# A nanobody against the ribosomal silencing factor RsfS

The site on RsfS from a Chloroflexota bacterium posed a problem of mixed chemistry. Aromatic and aliphatic side chains lay beside aspartates and exposed backbone, so a binder had to cover greasy surface while accommodating polar groups that would otherwise face water. The structures and every effect on binding described here were computational predictions, not measurements.

Target sequence: MSLNQEKIRNTDEEFKRANSLTDILADKQVADILLLDLRALQTFADFFIIGTVDNIRQAKTVVDLISKQKKELGASLIKQDGGPESDWILLDVSGVVIHLFNKETREYYDLESLWSSAKTILRIH

Starting nanobody: QVQLQESGGGLVQPGGSLRLSCAASGSISDFVFGGWYRQVPGKERELVATITLFGMTYFADSARGRFTISRGNAKNTVYLQMNNLKPEDTAVYYCWSYFPRDFKEDTWGQGTQVTVSS

Numbering runs sequentially along each chain rather than following an antibody scheme. At the start, all three binding loops (CDR1, CDR2 and CDR3) and part of the framework touched the target. Each swap was made in the best design so far, called the working design.

Mutant 1. For Y58F, the computed result was much tighter binding. In CDR2, Tyr58 had rested against the target's Phe44 and Asp92. Phenylalanine kept both contacts and also reached Val97 on a target strand. Removing the hydroxyl probably let the ring settle against nonpolar surface without burying a polar group. The swap was carried forward.

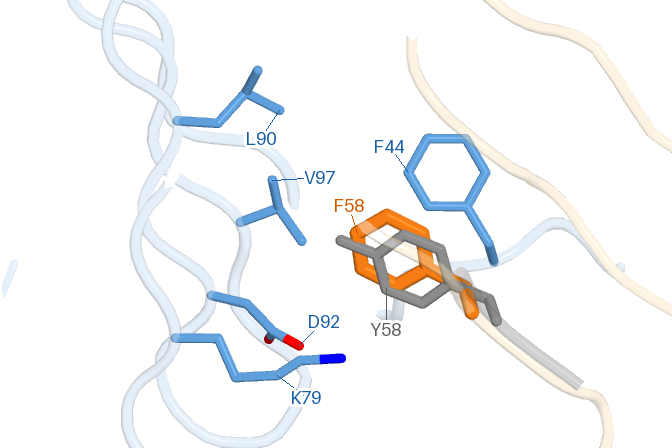
Y58F, with the old side chain in gray, the new one in orange, and target residues including Phe44, Asp92 and Val97 in blue. These views use one predicted model apiece and draw its polar contacts as dashes; a bond that most other predictions lack is treated as absent in the text.

Mutant 2. Swapped into the working design, T52V boosted predicted binding. Thr52 in CDR2 had only grazed the target's Asp81 and Leu90, whereas valine packed against its Trp88 and Leu90. Valine has a methyl where threonine has a hydroxyl, which plausibly suited these hydrophobic strand residues. The binder's Leu53 lost contact with target Trp88 and Tyr109, but the swap was kept.

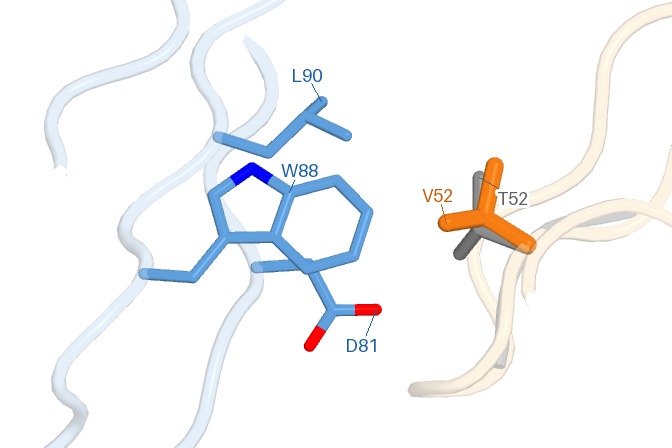
T52V beside target Asp81, Trp88 and Leu90.

Mutant 3. Binding after D106Y was predicted to be weaker. Both side chains at this CDR3 position touched the target's Leu114, so the larger ring found no new partner. Meanwhile, the binder's Lys104 lost a hydrogen bond to the backbone of target Glu107, suggesting a disturbed loop. Asp106 stayed.

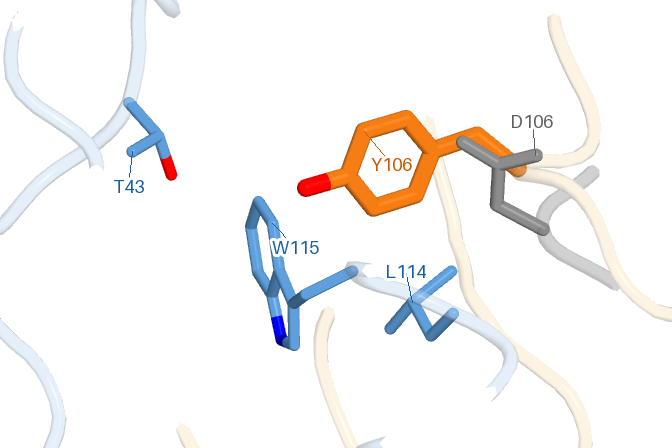
D106Y with target Thr43, Leu114 and Trp115.

Mutant 4. With F33L, modelled binding moved downward. Phe33 in CDR1 had nestled among the target's Phe44, Trp88, Leu111, Leu114 and Trp115, and leucine retained only Trp115. Although hydrophobic, it apparently lacked the breadth to span this cluster. A new contact between binder Tyr98 and target Leu111 did not compensate, and the swap was dropped.

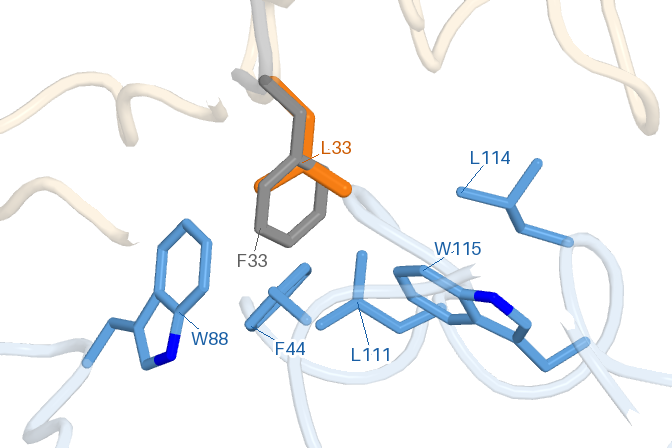
F33L among target Phe44, Trp88, Leu111, Leu114 and Trp115.

Mutant 5. V32A was computed to tighten binding. In CDR1, alanine touched the target's Trp88 and Tyr109 just as valine had, so the contacts alone did not explain the gain. A smaller side chain may have fitted more comfortably against these rings. The working design became V32A+T52V+Y58F.

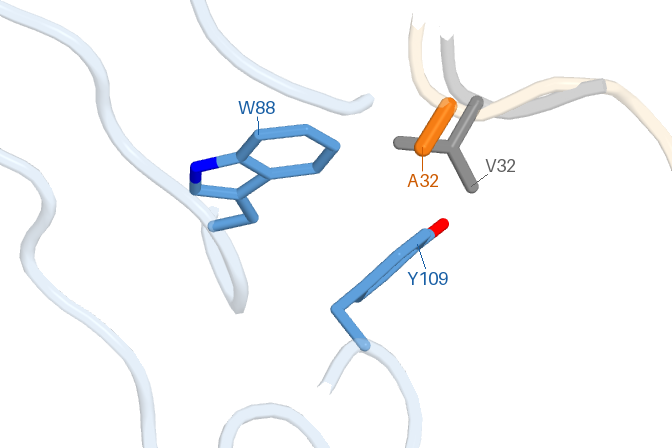
V32A next to target Trp88 and Tyr109.

Mutant 6. Introduced into the working design, F54Q left predicted binding about the same. Phe54 in CDR2 had lain against the target's Gly82 and Trp88. Glutamine touched target Asp81 and Trp88 and hydrogen-bonded to the tryptophan's backbone, perhaps trading aromatic packing for a polar interaction of similar worth. Phe54 was retained.

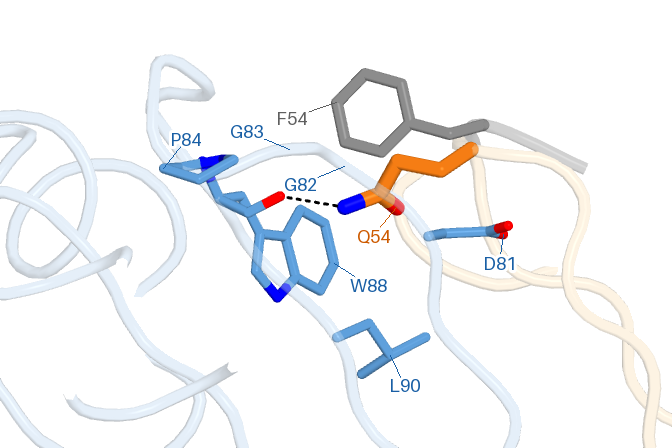
F54Q with nearby target residues, including Asp81, Gly82 and Trp88.

Mutant 7. Modelled binding after F58Y was weaker. Restoring the original CDR2 tyrosine added a hydrogen bond to the target's Asp92 but gave up contact with its Val97. Polar groups must shed water to pair, so the new bond may not have repaid that cost and the lost packing. The direction agreed with the first mutant, and Phe58 stayed.

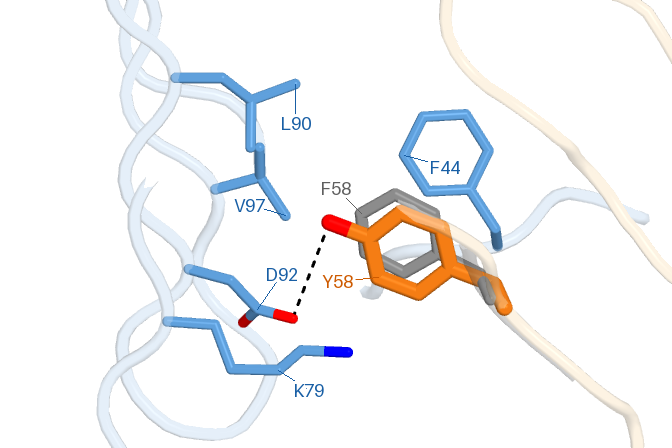
F58Y with target residues including Phe44, Asp92 and Val97.

Mutant 8. F33H sent predicted binding sharply downward. The complex could not be modelled with confidence, leaving no new contacts to interpret. Histidine is aromatic but smaller and more polar than phenylalanine, and probably suited the hydrophobic cluster facing CDR1 poorly. The swap was discarded.

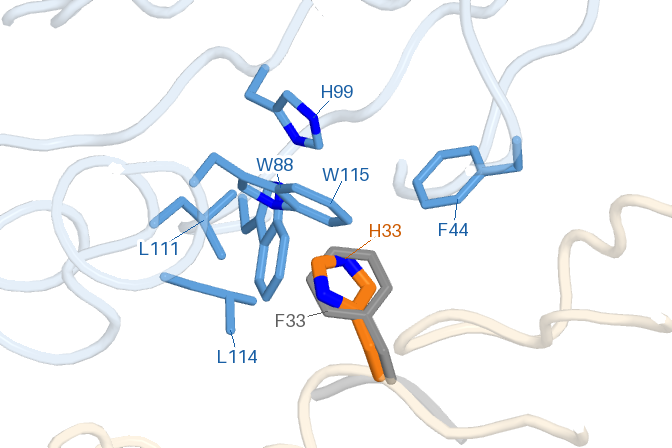
F33H with target residues including Phe44, Trp88 and Trp115.

Mutant 9. For F33S, the calculation gave far weaker binding. Again, no reliable placement of the nanobody emerged. Serine's short, polar side chain presumably could not replace a ring that had bridged the target's Phe44, Trp88 and their hydrophobic neighbours. The binder kept Phe33.

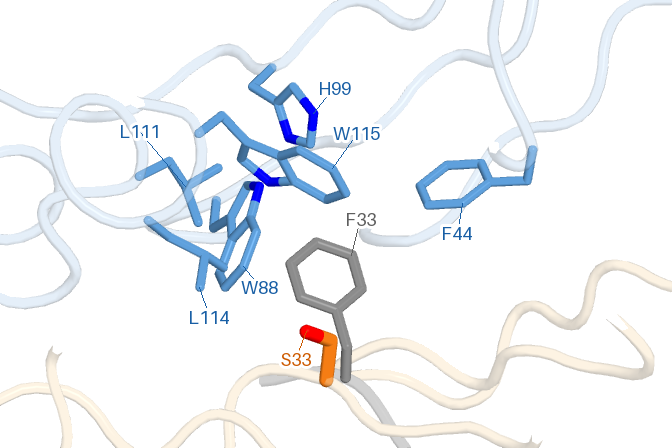
F33S with target residues including Phe44, Leu111 and Leu114.

Mutant 10. Placed in the working design, Y98R impaired predicted binding. Tyr98 in CDR3 had touched target Leu114 and hydrogen-bonded to the backbone of target Tyr109. Arginine bonded to the backbone of Leu114 instead and lay against that residue and Trp115. The binder's Phe33 and Leu53 gained contacts, but its Tyr37 and Asp106 lost packing against target Gln42 and Leu114, respectively. Putting a charge beside hydrophobic side chains may have outweighed the gains, and Tyr98 stayed.

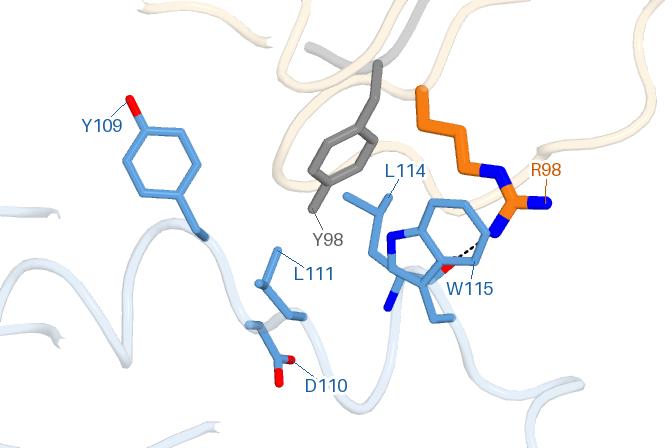
Y98R with target residues including Tyr109, Leu114 and Trp115.

Mutant 11. Binding after A32K was predicted to be much weaker. Lysine in CDR1 still touched the target's Trp88 and Tyr109, but the CDR2 contacts shifted. Binder Val52 and Phe54 both lost Trp88, while binder Leu53 met target Asp81, Trp88 and Leu90. The long, charged side chain probably crowded this spot, consistent with alanine's advantage over valine. Ala32 was retained.

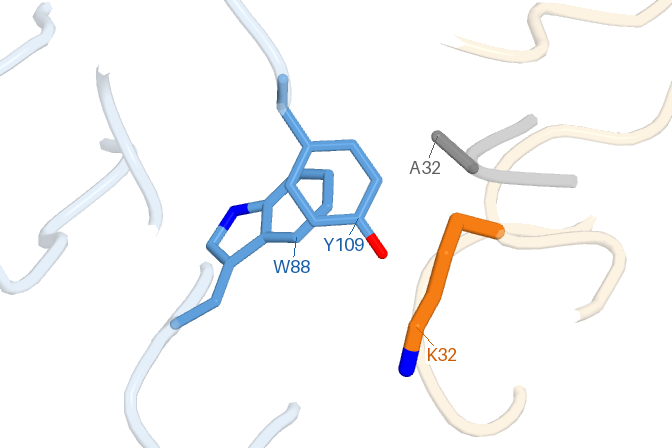
A32K beside target Trp88 and Tyr109.

Mutant 12. With G55T, computed binding declined. Gly55 in CDR2 had scarcely reached the target's Asp81, whereas threonine hydrogen-bonded to it through both backbone and side chain. Binder Leu53 and Met56 also gained contacts, but binder Phe54 and Tyr37 lost their packing on target Trp88 and Gln42, respectively. Glycine may have permitted a loop shape that branched threonine strained. The swap was dropped.

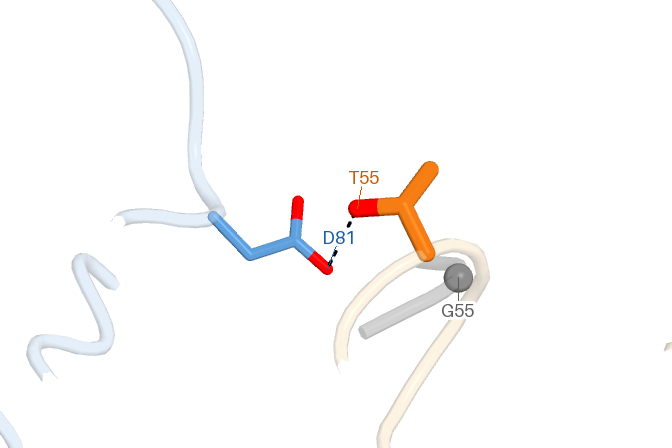
G55T next to target Asp81.

Mutant 13. F58R was computed to weaken binding greatly. Arginine in CDR2 formed a salt bridge with the target's Asp92 and a hydrogen bond to the backbone of its Phe44. However, contact with target Val97 disappeared, as did packing between binder Tyr37 and target Gln42. As with tyrosine, pairing with the aspartate seemed less valuable than nonpolar packing. Phe58 remained.

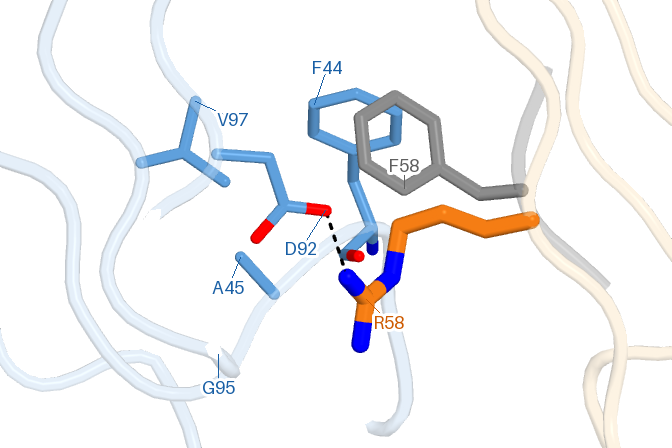
F58R with target residues including Phe44, Asp92 and Val97.

Mutant 14. Swapped into the working design, F33Y reduced predicted binding. The CDR1 ring kept most of its partners and hydrogen-bonded to target Trp115, but lost target Trp88. Binder Tyr37 left target Gln42 for Thr43, while binder Trp96 and Tyr98 gained contacts. Accommodating the hydroxyl probably displaced the ring and its surroundings. The swap was not kept.

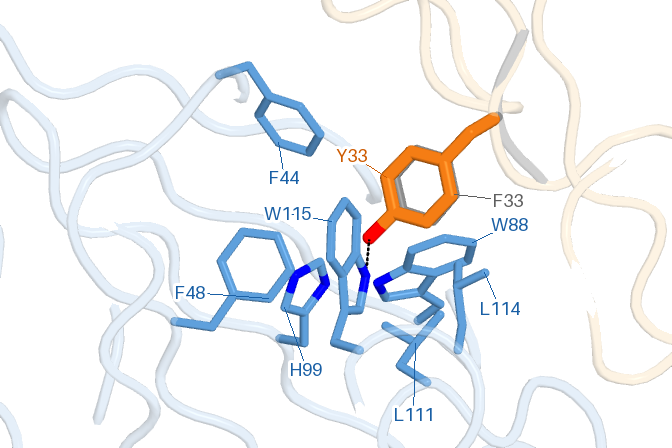
F33Y among target residues including Phe44, Trp88 and Trp115.

Mutant 15. Computed binding after V52L was weaker. Valine in CDR2 had touched the target's Trp88 and Leu90, but leucine touched only Leu90. New contacts from binder Phe54 and Lys104 to target Asp81 and Asp110, respectively, did not make up the difference. Both side chains are nonpolar, so valine's compact shape was the likely advantage. Val52 stayed.

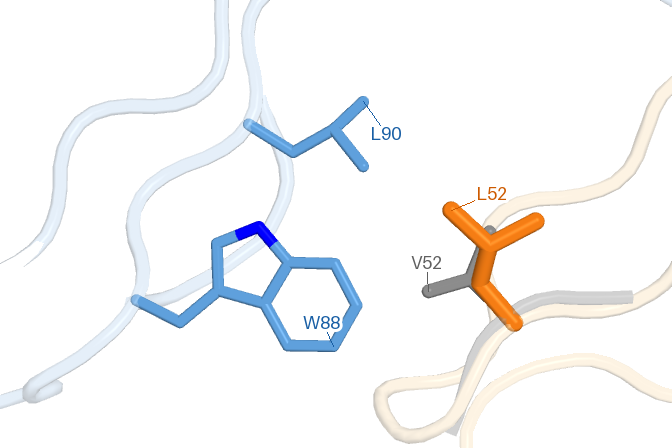
V52L beside target Trp88 and Leu90.

Mutant 16. F54S shifted predicted binding downward. Serine in CDR2 touched and hydrogen-bonded to the target's Asp81 but gave up its Gly82 and Trp88. Glutamine had been tolerated while still reaching that tryptophan, which suggested that reach mattered more here than aromatic character. The binder kept Phe54.

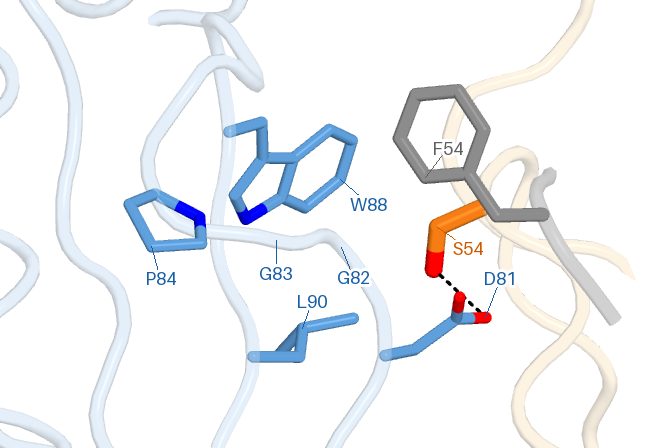
F54S with target residues including Asp81, Gly82 and Trp88.

The best design overall was V32A+T52V+Y58F, which had a confidently modelled interface and was predicted to bind far better than the starting nanobody.

Final sequence: QVQLQESGGGLVQPGGSLRLSCAASGSISDFAFGGWYRQVPGKERELVATIVLFGMTFFADSARGRFTISRGNAKNTVYLQMNNLKPEDTAVYYCWSYFPRDFKEDTWGQGTQVTVSS

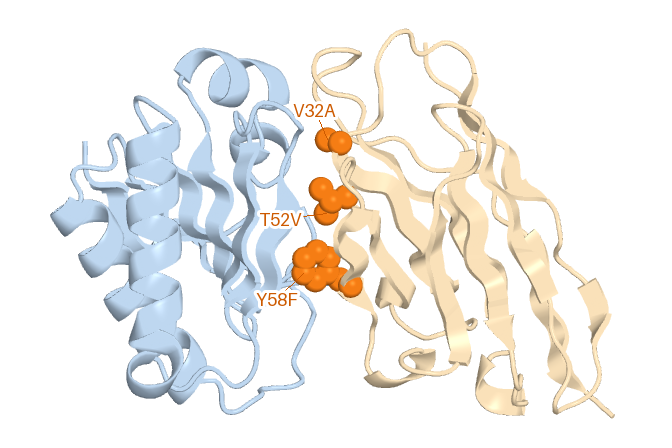
The whole final complex, with the target in pale blue, the binder in pale orange and the side chains changed by V32A+T52V+Y58F as orange spheres.

The predictions favored a closely fitted, nonpolar core. At its centre, binder Phe33 spanned the target's Phe44, Trp88, Leu111, Leu114 and Trp115, and outperformed every replacement tried. Around it, the preferred binder residues were a small alanine at 32, a compact valine at 52 and a phenylalanine at 58 that reached target Val97. Position 54 accepted either phenylalanine or glutamine, both long enough to touch target Trp88.

The binder's Tyr37, Met56 and Tyr98 supplied hydrogen bonds involving backbone atoms, though only Tyr98 was varied. It was favored over its single tested alternative, as were the binder's Gly55 and Asp106. The predictions argued against long, charged side chains at binder positions 32, 58 and 98, against hydroxyls on the rings at 33 and 58, and against gaining a hydrogen bond or salt bridge at the expense of packing on the target's Trp88 or Val97.